A helical surface that mixes hydrocarbon with polar and charged groups poses a double problem: a binder must shield the greasy parts from water while leaving the polar ones with partners. Here the surface belongs to a tail assembly chaperone, and the binder is a nanobody. All structures and binding outcomes below are computed, and none has been checked by experiment.

Target: MREFTTSAKVAQQAGDGNKLPDVKFKLDKVEMTCRAPKDAQLAYLVAAASTSRTQEDQVAAVLDFFEQTLDPMSLRVFRKRLLDTDDEFDFSDAMGIFTHVVEEWSARPTGSGSDS

Starting nanobody: QVQLVESGGGLVQPGGSLRLSCAASGSLFGLHSHGWYRQAPGKQRELVAHITSNGRTNYADSVKGRFTISRDNAKNTVYLQMNSLKPEDTAVYYCNELFAPLRLLRYYDPSEYVSWGQGTQVTVSS

In silico complex, binder last:
């Protein structure tokens, strides 16, 4: 029986340099934080939203992304506003935030000293 | 499944202009990046222009200053405005669509996950 140990991973010995930063943004005047996802969270997002999936699966993937990546206080604010019938914050706004965060991560140079 | 339909190709003289359109039938168009590629006979398909899900553009050196990629999220359509056309621009032009988070995965080959259109022929000759 093969044993796998989760404590064996050391980021500096891995040498891949793919550590993504947290992304901060403002929802109106409230500072919000998306925590950097680990590879497994990204893999689940991509699998849920593959071209073989329905539109409903892609919507769920966007919402699951926020459930997994917003820090606890940001998530509370996000959900409260998104689910409030009287609030103008709606899914189209959430999609705009999603693309901003994803493209911030996509724009980072691999292995450089850039922190943008 | 997403369908991509290119249109706007044709025969044009050198120095002329064409505007290509790519209509996407899928949902969540704004969560995807889009690209225009071209393939001349006997050559490999090459990138012409790319637009990210949040609107950043990138062009092949051979088309900079002559071609402009844009899109209209309300119409689910990507455009390629081609000005100052040259015989070397003769090719079948394809659009594609990629779900933006796929670009974050180091272990995936995104070419296996893009959606492609059928292509539209552009011919530049006198």
């Amino acid at each position: 029986m093969r044993e796998f140990t989760t404590s064996a991973k050391v980021a500096q010995q891995a040498g891949d340099g793919n550590k993504l930063p947290d992304v901060k943004f403002k929802l109106d005047k409230v500072e919000m934080t998306c925590r950097a996802p680990k590879d497994a969270q990204l893999a689940y997002l991509v699998a849920a939203a593959s071209t073989s999936r329905t539109q409903e699966d892609q919507v769920a993937a966007v919402l699951d992304f926020f459930e997994q990546t917003l820090d606890p206080m940001s998530l509370r604010v996000f959900r409260k506003r998104l689910l409030d019938t009287d609030d103008e914050f709606d899914f189209s706004d959430a999609m705009g935030i999603f693309t901003h965060v994803v493209e911030e991560w996509s724009a980072r140079p691999t292995g450089s000293g850039s922190d943008s | 499944q997403v369908q991509l339909v290119e249109s706007g190709g044709g025969l044009v003289q050198p120095g002329g202009s064409l505007r290509l359109s790519c209509a996407a039938s899928g949902s969540l168009f704004g969560l995807h990046s889009h690209g225009w590629y071209r393939q001349a006979p006997g050559k490999q398909r090459e990138l012409v222009a790319h637009i990210t899900s949040n609107g950043r553009t990138n062009y092949a050196d051979s088309v900079k200053g002559r071609f402009t990629i844009s899109r209209d999220n309300a119409k689910n359509t990507v455009y390629l405005q081609m000005n100052s056309l040259k015989p070397e621009d003769t090719a079948v032009y394809y659009c594609n669509e990629l779900f933006a988070p796929l670009r974050l995965l180091r272990y995936y080959d995104p070419s296996e996950y893009v959606s492609w259109g059928q292509g539209t022929q552009v011919t530049v000759s006198s």

Numbering runs sequentially along each chain rather than by an antibody scheme. Each design is made from, and compared with, the best so far, called the incumbent. Swaps are always in the binder.

The first design, F99K, changes a CDR3 phenylalanine that rests against target A49 and F98. When F99K enters the incumbent, predicted binding declines sharply. No reliable bound arrangement emerges, plausibly because a charged amine is costly to bury where a nonpolar ring sat. The starting sequence stays.

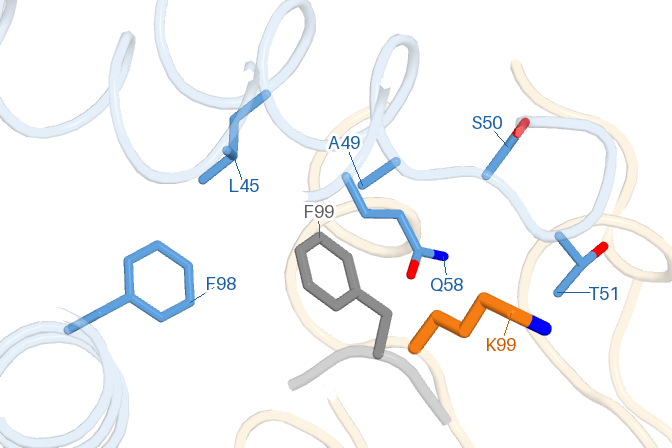
F99K overlaid on the incumbent's pose near target L45, A49 and F98, with the old side chain gray, the new one orange and the target blue. The close-ups each come from a single predicted structure, whose polar contacts are dashed; only those that persist from model to model count as bonds in the text.

H32Y/P101A alters a CDR1 histidine that grazes target Q58 and a CDR3 proline lying against target L45, F98 and V102. The pair is predicted to improve binding, and becomes the incumbent. Y32 both leans on Q58 and hydrogen-bonds to it, while A101 retains only V102. Binder L28 adds a backbone hydrogen bond to Q58, and binder F99 reaches target V46. Tyrosine's longer reach may help, but the two swaps cannot be credited separately.

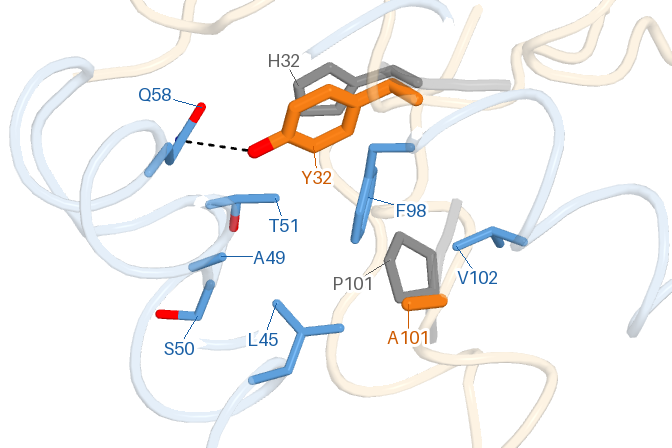
H32Y/P101A beside target L45, A49, Q58, F98 and V102.

S53R/F99W replaces a CDR2 serine that hydrogen-bonds to target E103, along with the phenylalanine, now against target L45, V46 and A49. Modelled engagement of the target wanes greatly, and the incumbent stays. The variant has no trustworthy placement. Both side chains grow, so either could be crowding the interface.

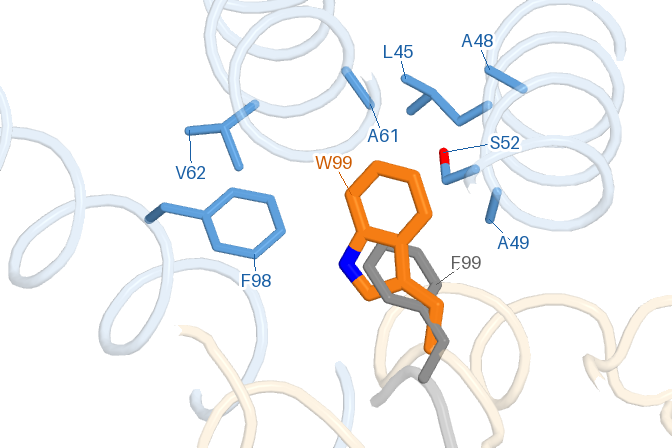
F99W among target L45, A49, V62 and F98.

Y32H/S53Y reverts the tyrosine bonded to target Q58 and changes the serine bonded to target E103. With these swaps, computed binding falls steeply, and neither is kept. The model again finds no dependable complex. Histidine at 32 allowed one in the starting sequence, which casts suspicion on bulk at 53, though that swap is not tested alone.

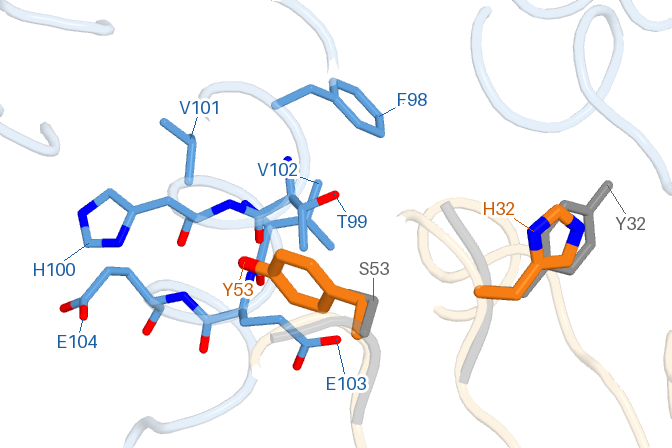
Y32H/S53Y overlaid on the incumbent's pose, with target T99, V102 and E103 drawn.

L28Y/A100I changes a CDR1 leucine touching target Q55, Q58 and V59, and a CDR3 alanine that only brushes target V102, E103 and S106. The combination is predicted to improve binding and is carried forward. Y28 preserves the backbone bond to Q58 and lies against target V59 and M95, while I100 settles on target F98, T99 and V102. Binder S53 loses its backbone bond to E103, and A101 leaves V102. Added nonpolar burial probably outweighs these losses, although each swap's share is unknown.

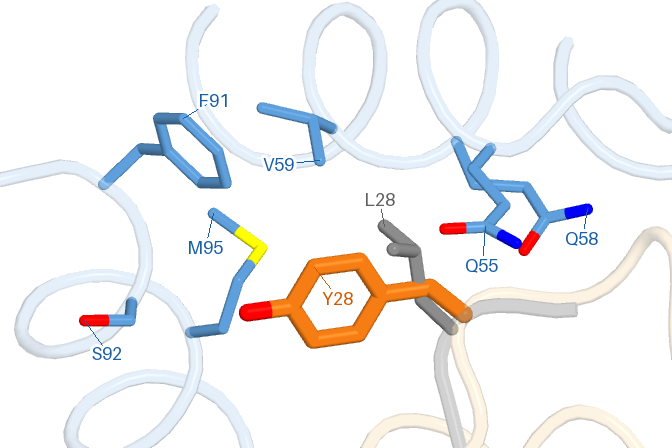
L28Y near target Q55, Q58, V59 and M95.

Y107G removes a CDR3 ring that has no lasting contact with the target. Predicted engagement persists essentially unchanged, so the incumbent stands. Glycine makes no steady contact either, suggesting that the ring contributes little in this setting.

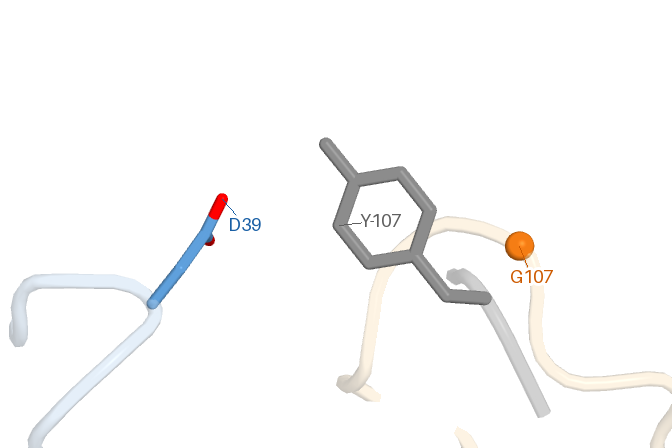
Y107G near target D39.

Y32W exchanges the tyrosine that rests on and hydrogen-bonds to target Q58. When it is introduced, modelled binding holds about steady, and tyrosine is retained. Tryptophan reproduces both interactions, presumably because it too combines a broad ring with a hydrogen-bond donor. Binder G26 gains a backbone bond to Q58, while binder T52 and S53 let go of target E103.

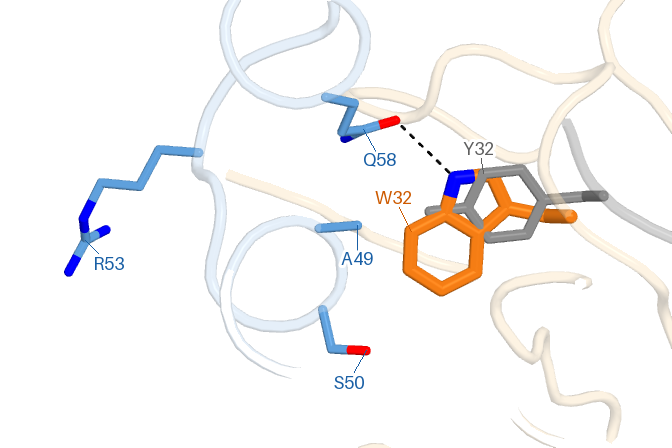
Y32W beside target A49, R53 and Q58.

N54G deletes a CDR2 side chain lying against target E103. It is expected to make little difference to binding and is not adopted. Glycine scarcely reaches the glutamate, and the hydrogen bond to E103 passes from binder S53 to T52. This edge of the interface seems able to trade one polar contact for another.

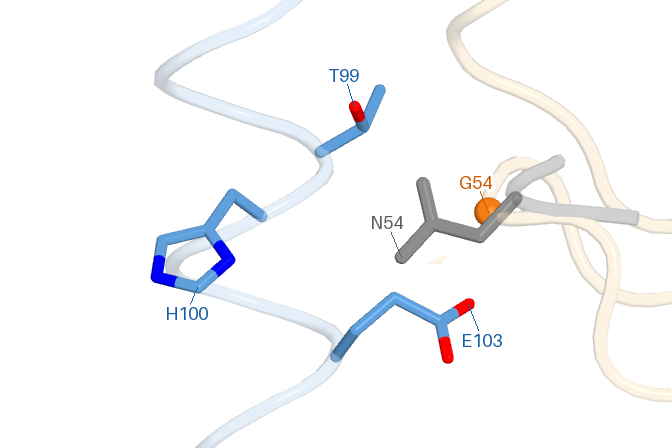
N54G near target T99, H100 and E103.

G55D adds a carboxylate at a CDR2 position with no regular target contact. Computed engagement remains much the same, as does the incumbent. The aspartate finds no steady partner on the target, and its charge probably stays in water.

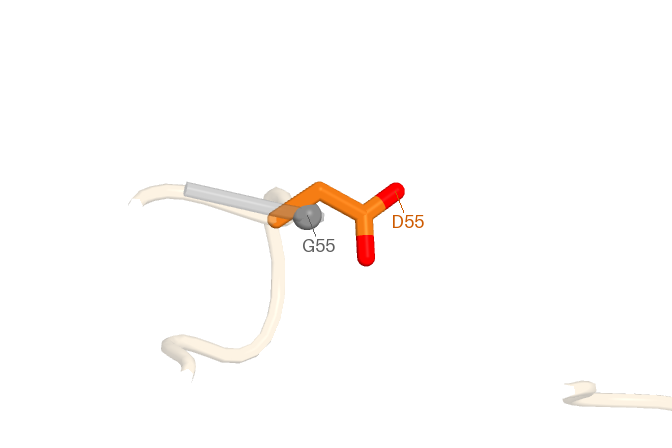
G55D, with no target residue close enough to be drawn.

R56H/F99N changes a CDR2 arginine that skims target A107 and the phenylalanine seated against target L45, V46, A49 and F98. With this pair, predicted binding declines severely, and the design is dropped. No credible docking results. An amide would cover that nonpolar patch poorly, which fits the result with lysine, though R56H may contribute.

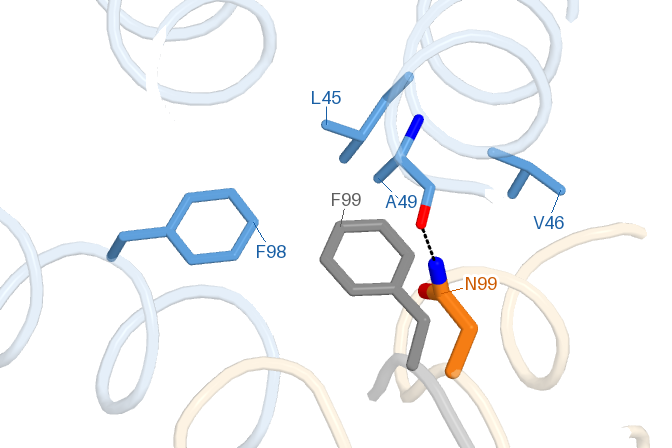
F99N among target L45, V46, A49 and F98.

L104P/Y107H alters a CDR3 leucine touching target L42, V102 and W105, plus the tyrosine that lacks steady contacts. The pair is predicted to impair binding greatly and is discarded. P104 keeps V102 and W105 but loses L42, while H107 has no stable partner. Since position 107 tolerated glycine, proline is the likelier cause: it shortens the side chain and constrains the loop's backbone.

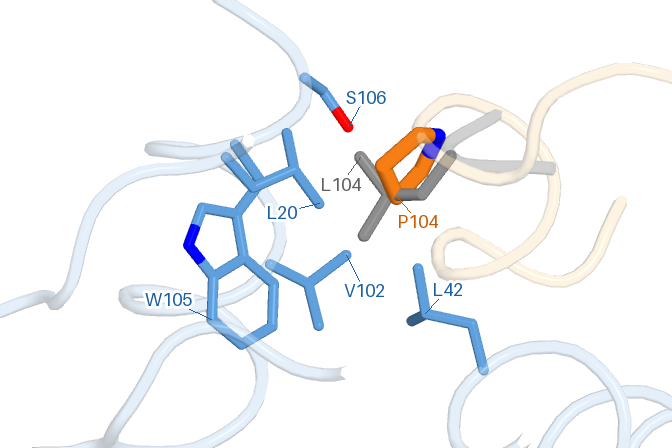
L104P near target L42, V102 and W105.

L102A trims a CDR3 leucine that lies on target V46. Modelled engagement intensifies, and this variant becomes the incumbent. Alanine hardly meets V46, so the local contact does not explain the gain. Elsewhere, binder G26 forms a backbone bond to target Q58 and Y32 bonds to the backbone of target A49, while T52 and S53 release target E103. The smaller residue may let the nanobody seat itself differently, to the benefit of CDR1.

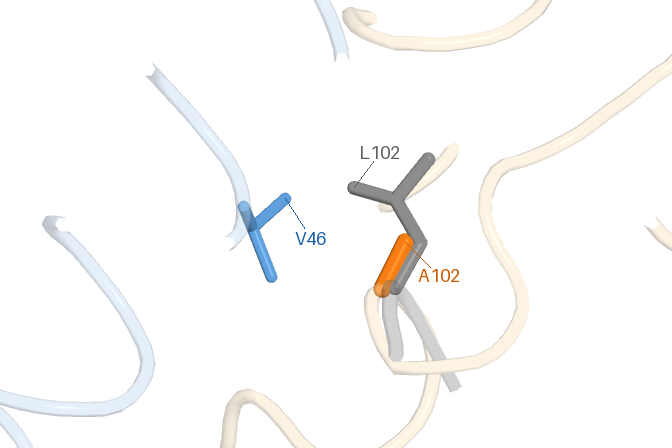
L102A beside target V46.

Y28R/Y32H replaces both CDR1 tyrosines, the first lying on target Q55, V59 and M95, the second bonded to target Q58 and A49. When both swaps are made, computed binding declines, and the incumbent stays. R28 preserves its predecessor's contacts, but H32 loses the hydrogen bonds and merely grazes Q58. Binder G26 also loses its bond to Q58. Histidine's short reach is a likely cause, though charge at 28 could also cost.

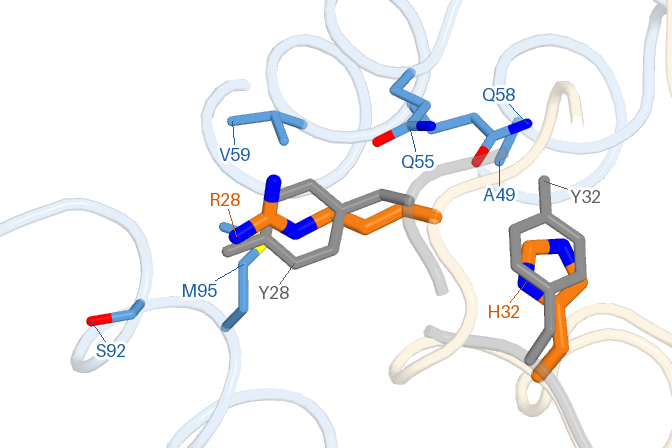
Y28R/Y32H near target A49, Q55, Q58, V59 and M95.

G26T/Y32W changes the CDR1 glycine whose backbone bonds to target Q58, together with the tyrosine bonded to Q58 and A49. The pair is expected to weaken binding and is set aside. T26 only brushes target R53 and Q55, and W32 rests on Q58 without either hydrogen bond. Tryptophan was tolerated before the bond to A49 appeared, so it may suit the present seating less well, or threonine may disturb the loop.

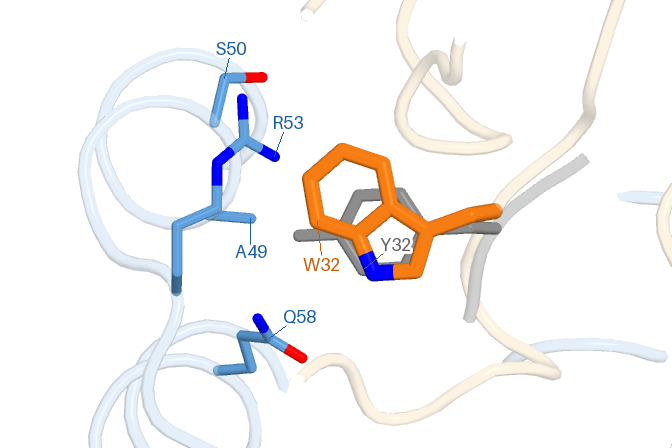
Y32W beside target A49, S50, R53 and Q58.

S27E/N54K replaces a CDR1 serine whose backbone bonds to target Q55 and the asparagine against target E103. Predicted engagement wanes markedly, leaving the incumbent in place. E27 touches Q55 without the bond, and K54 lies against E103 without forming a salt bridge. Binder S53 regains its bond to E103, but G26 and Y28 lose theirs to target Q58. Disruption of the CDR1 backbone bonds may explain the fall, though neither swap is isolated.

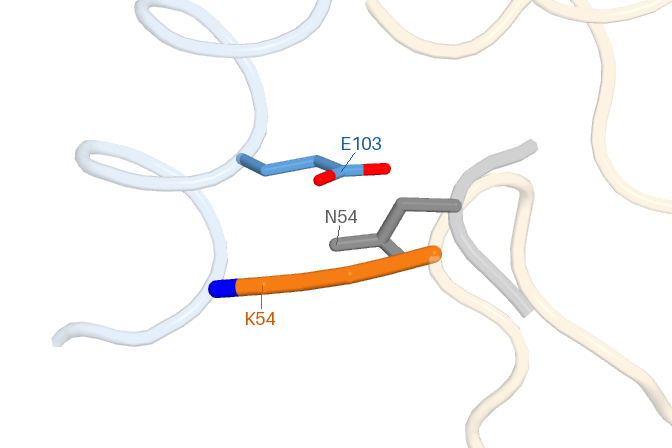
N54K beside target E103.

The best design overall carries L28Y, H32Y, A100I, P101A and L102A. Its interface is modelled with confidence, and it is predicted to bind far better than the starting nanobody.

Final nanobody: QVQLVESGGGLVQPGGSLRLSCAASGSYFGLYSHGWYRQAPGKQRELVAHITSNGRTNYADSVKGRFTISRDNAKNTVYLQMNSLKPEDTAVYYCNELFIAARLLRYYDPSEYVSWGQGTQVTVSS

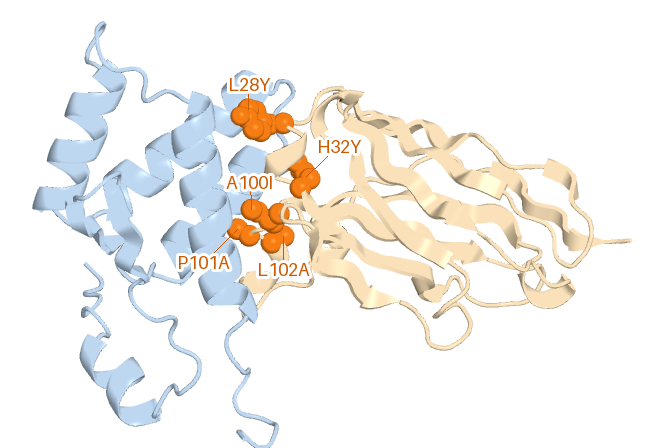
The final complex, with the target pale blue, the binder pale orange and the side chains that differ from the start as orange spheres.

The predictions favor a nonpolar CDR3 core. Binder F99 covers target L45, V46, A49, V62 and F98, and every design replacing it fares far worse. Isoleucine suits position 100, against target F98, T99 and V102, and leucines at 104 and 105 cover the patch around target L42. Small residues serve at 101 and 102. At the margin, binder R106 forms salt bridges with target D16 and D39, though no swap tests their value.

In CDR1, the models favor tyrosine at 28, over target V59 and M95, and at 32, bonding to target Q58 and A49. Binder L31 adds nonpolar contact, and G26 and S27 supply backbone bonds to target Q58 and Q55. Glycine at 54 or 107 and aspartate at 55 appear tolerated. Charged or polar residues at 99 are best avoided, as are, on the evidence of paired swaps, tryptophan there, bulk at 53, proline at 104 and changes that loosen CDR1's hydrogen bonds around target Q58.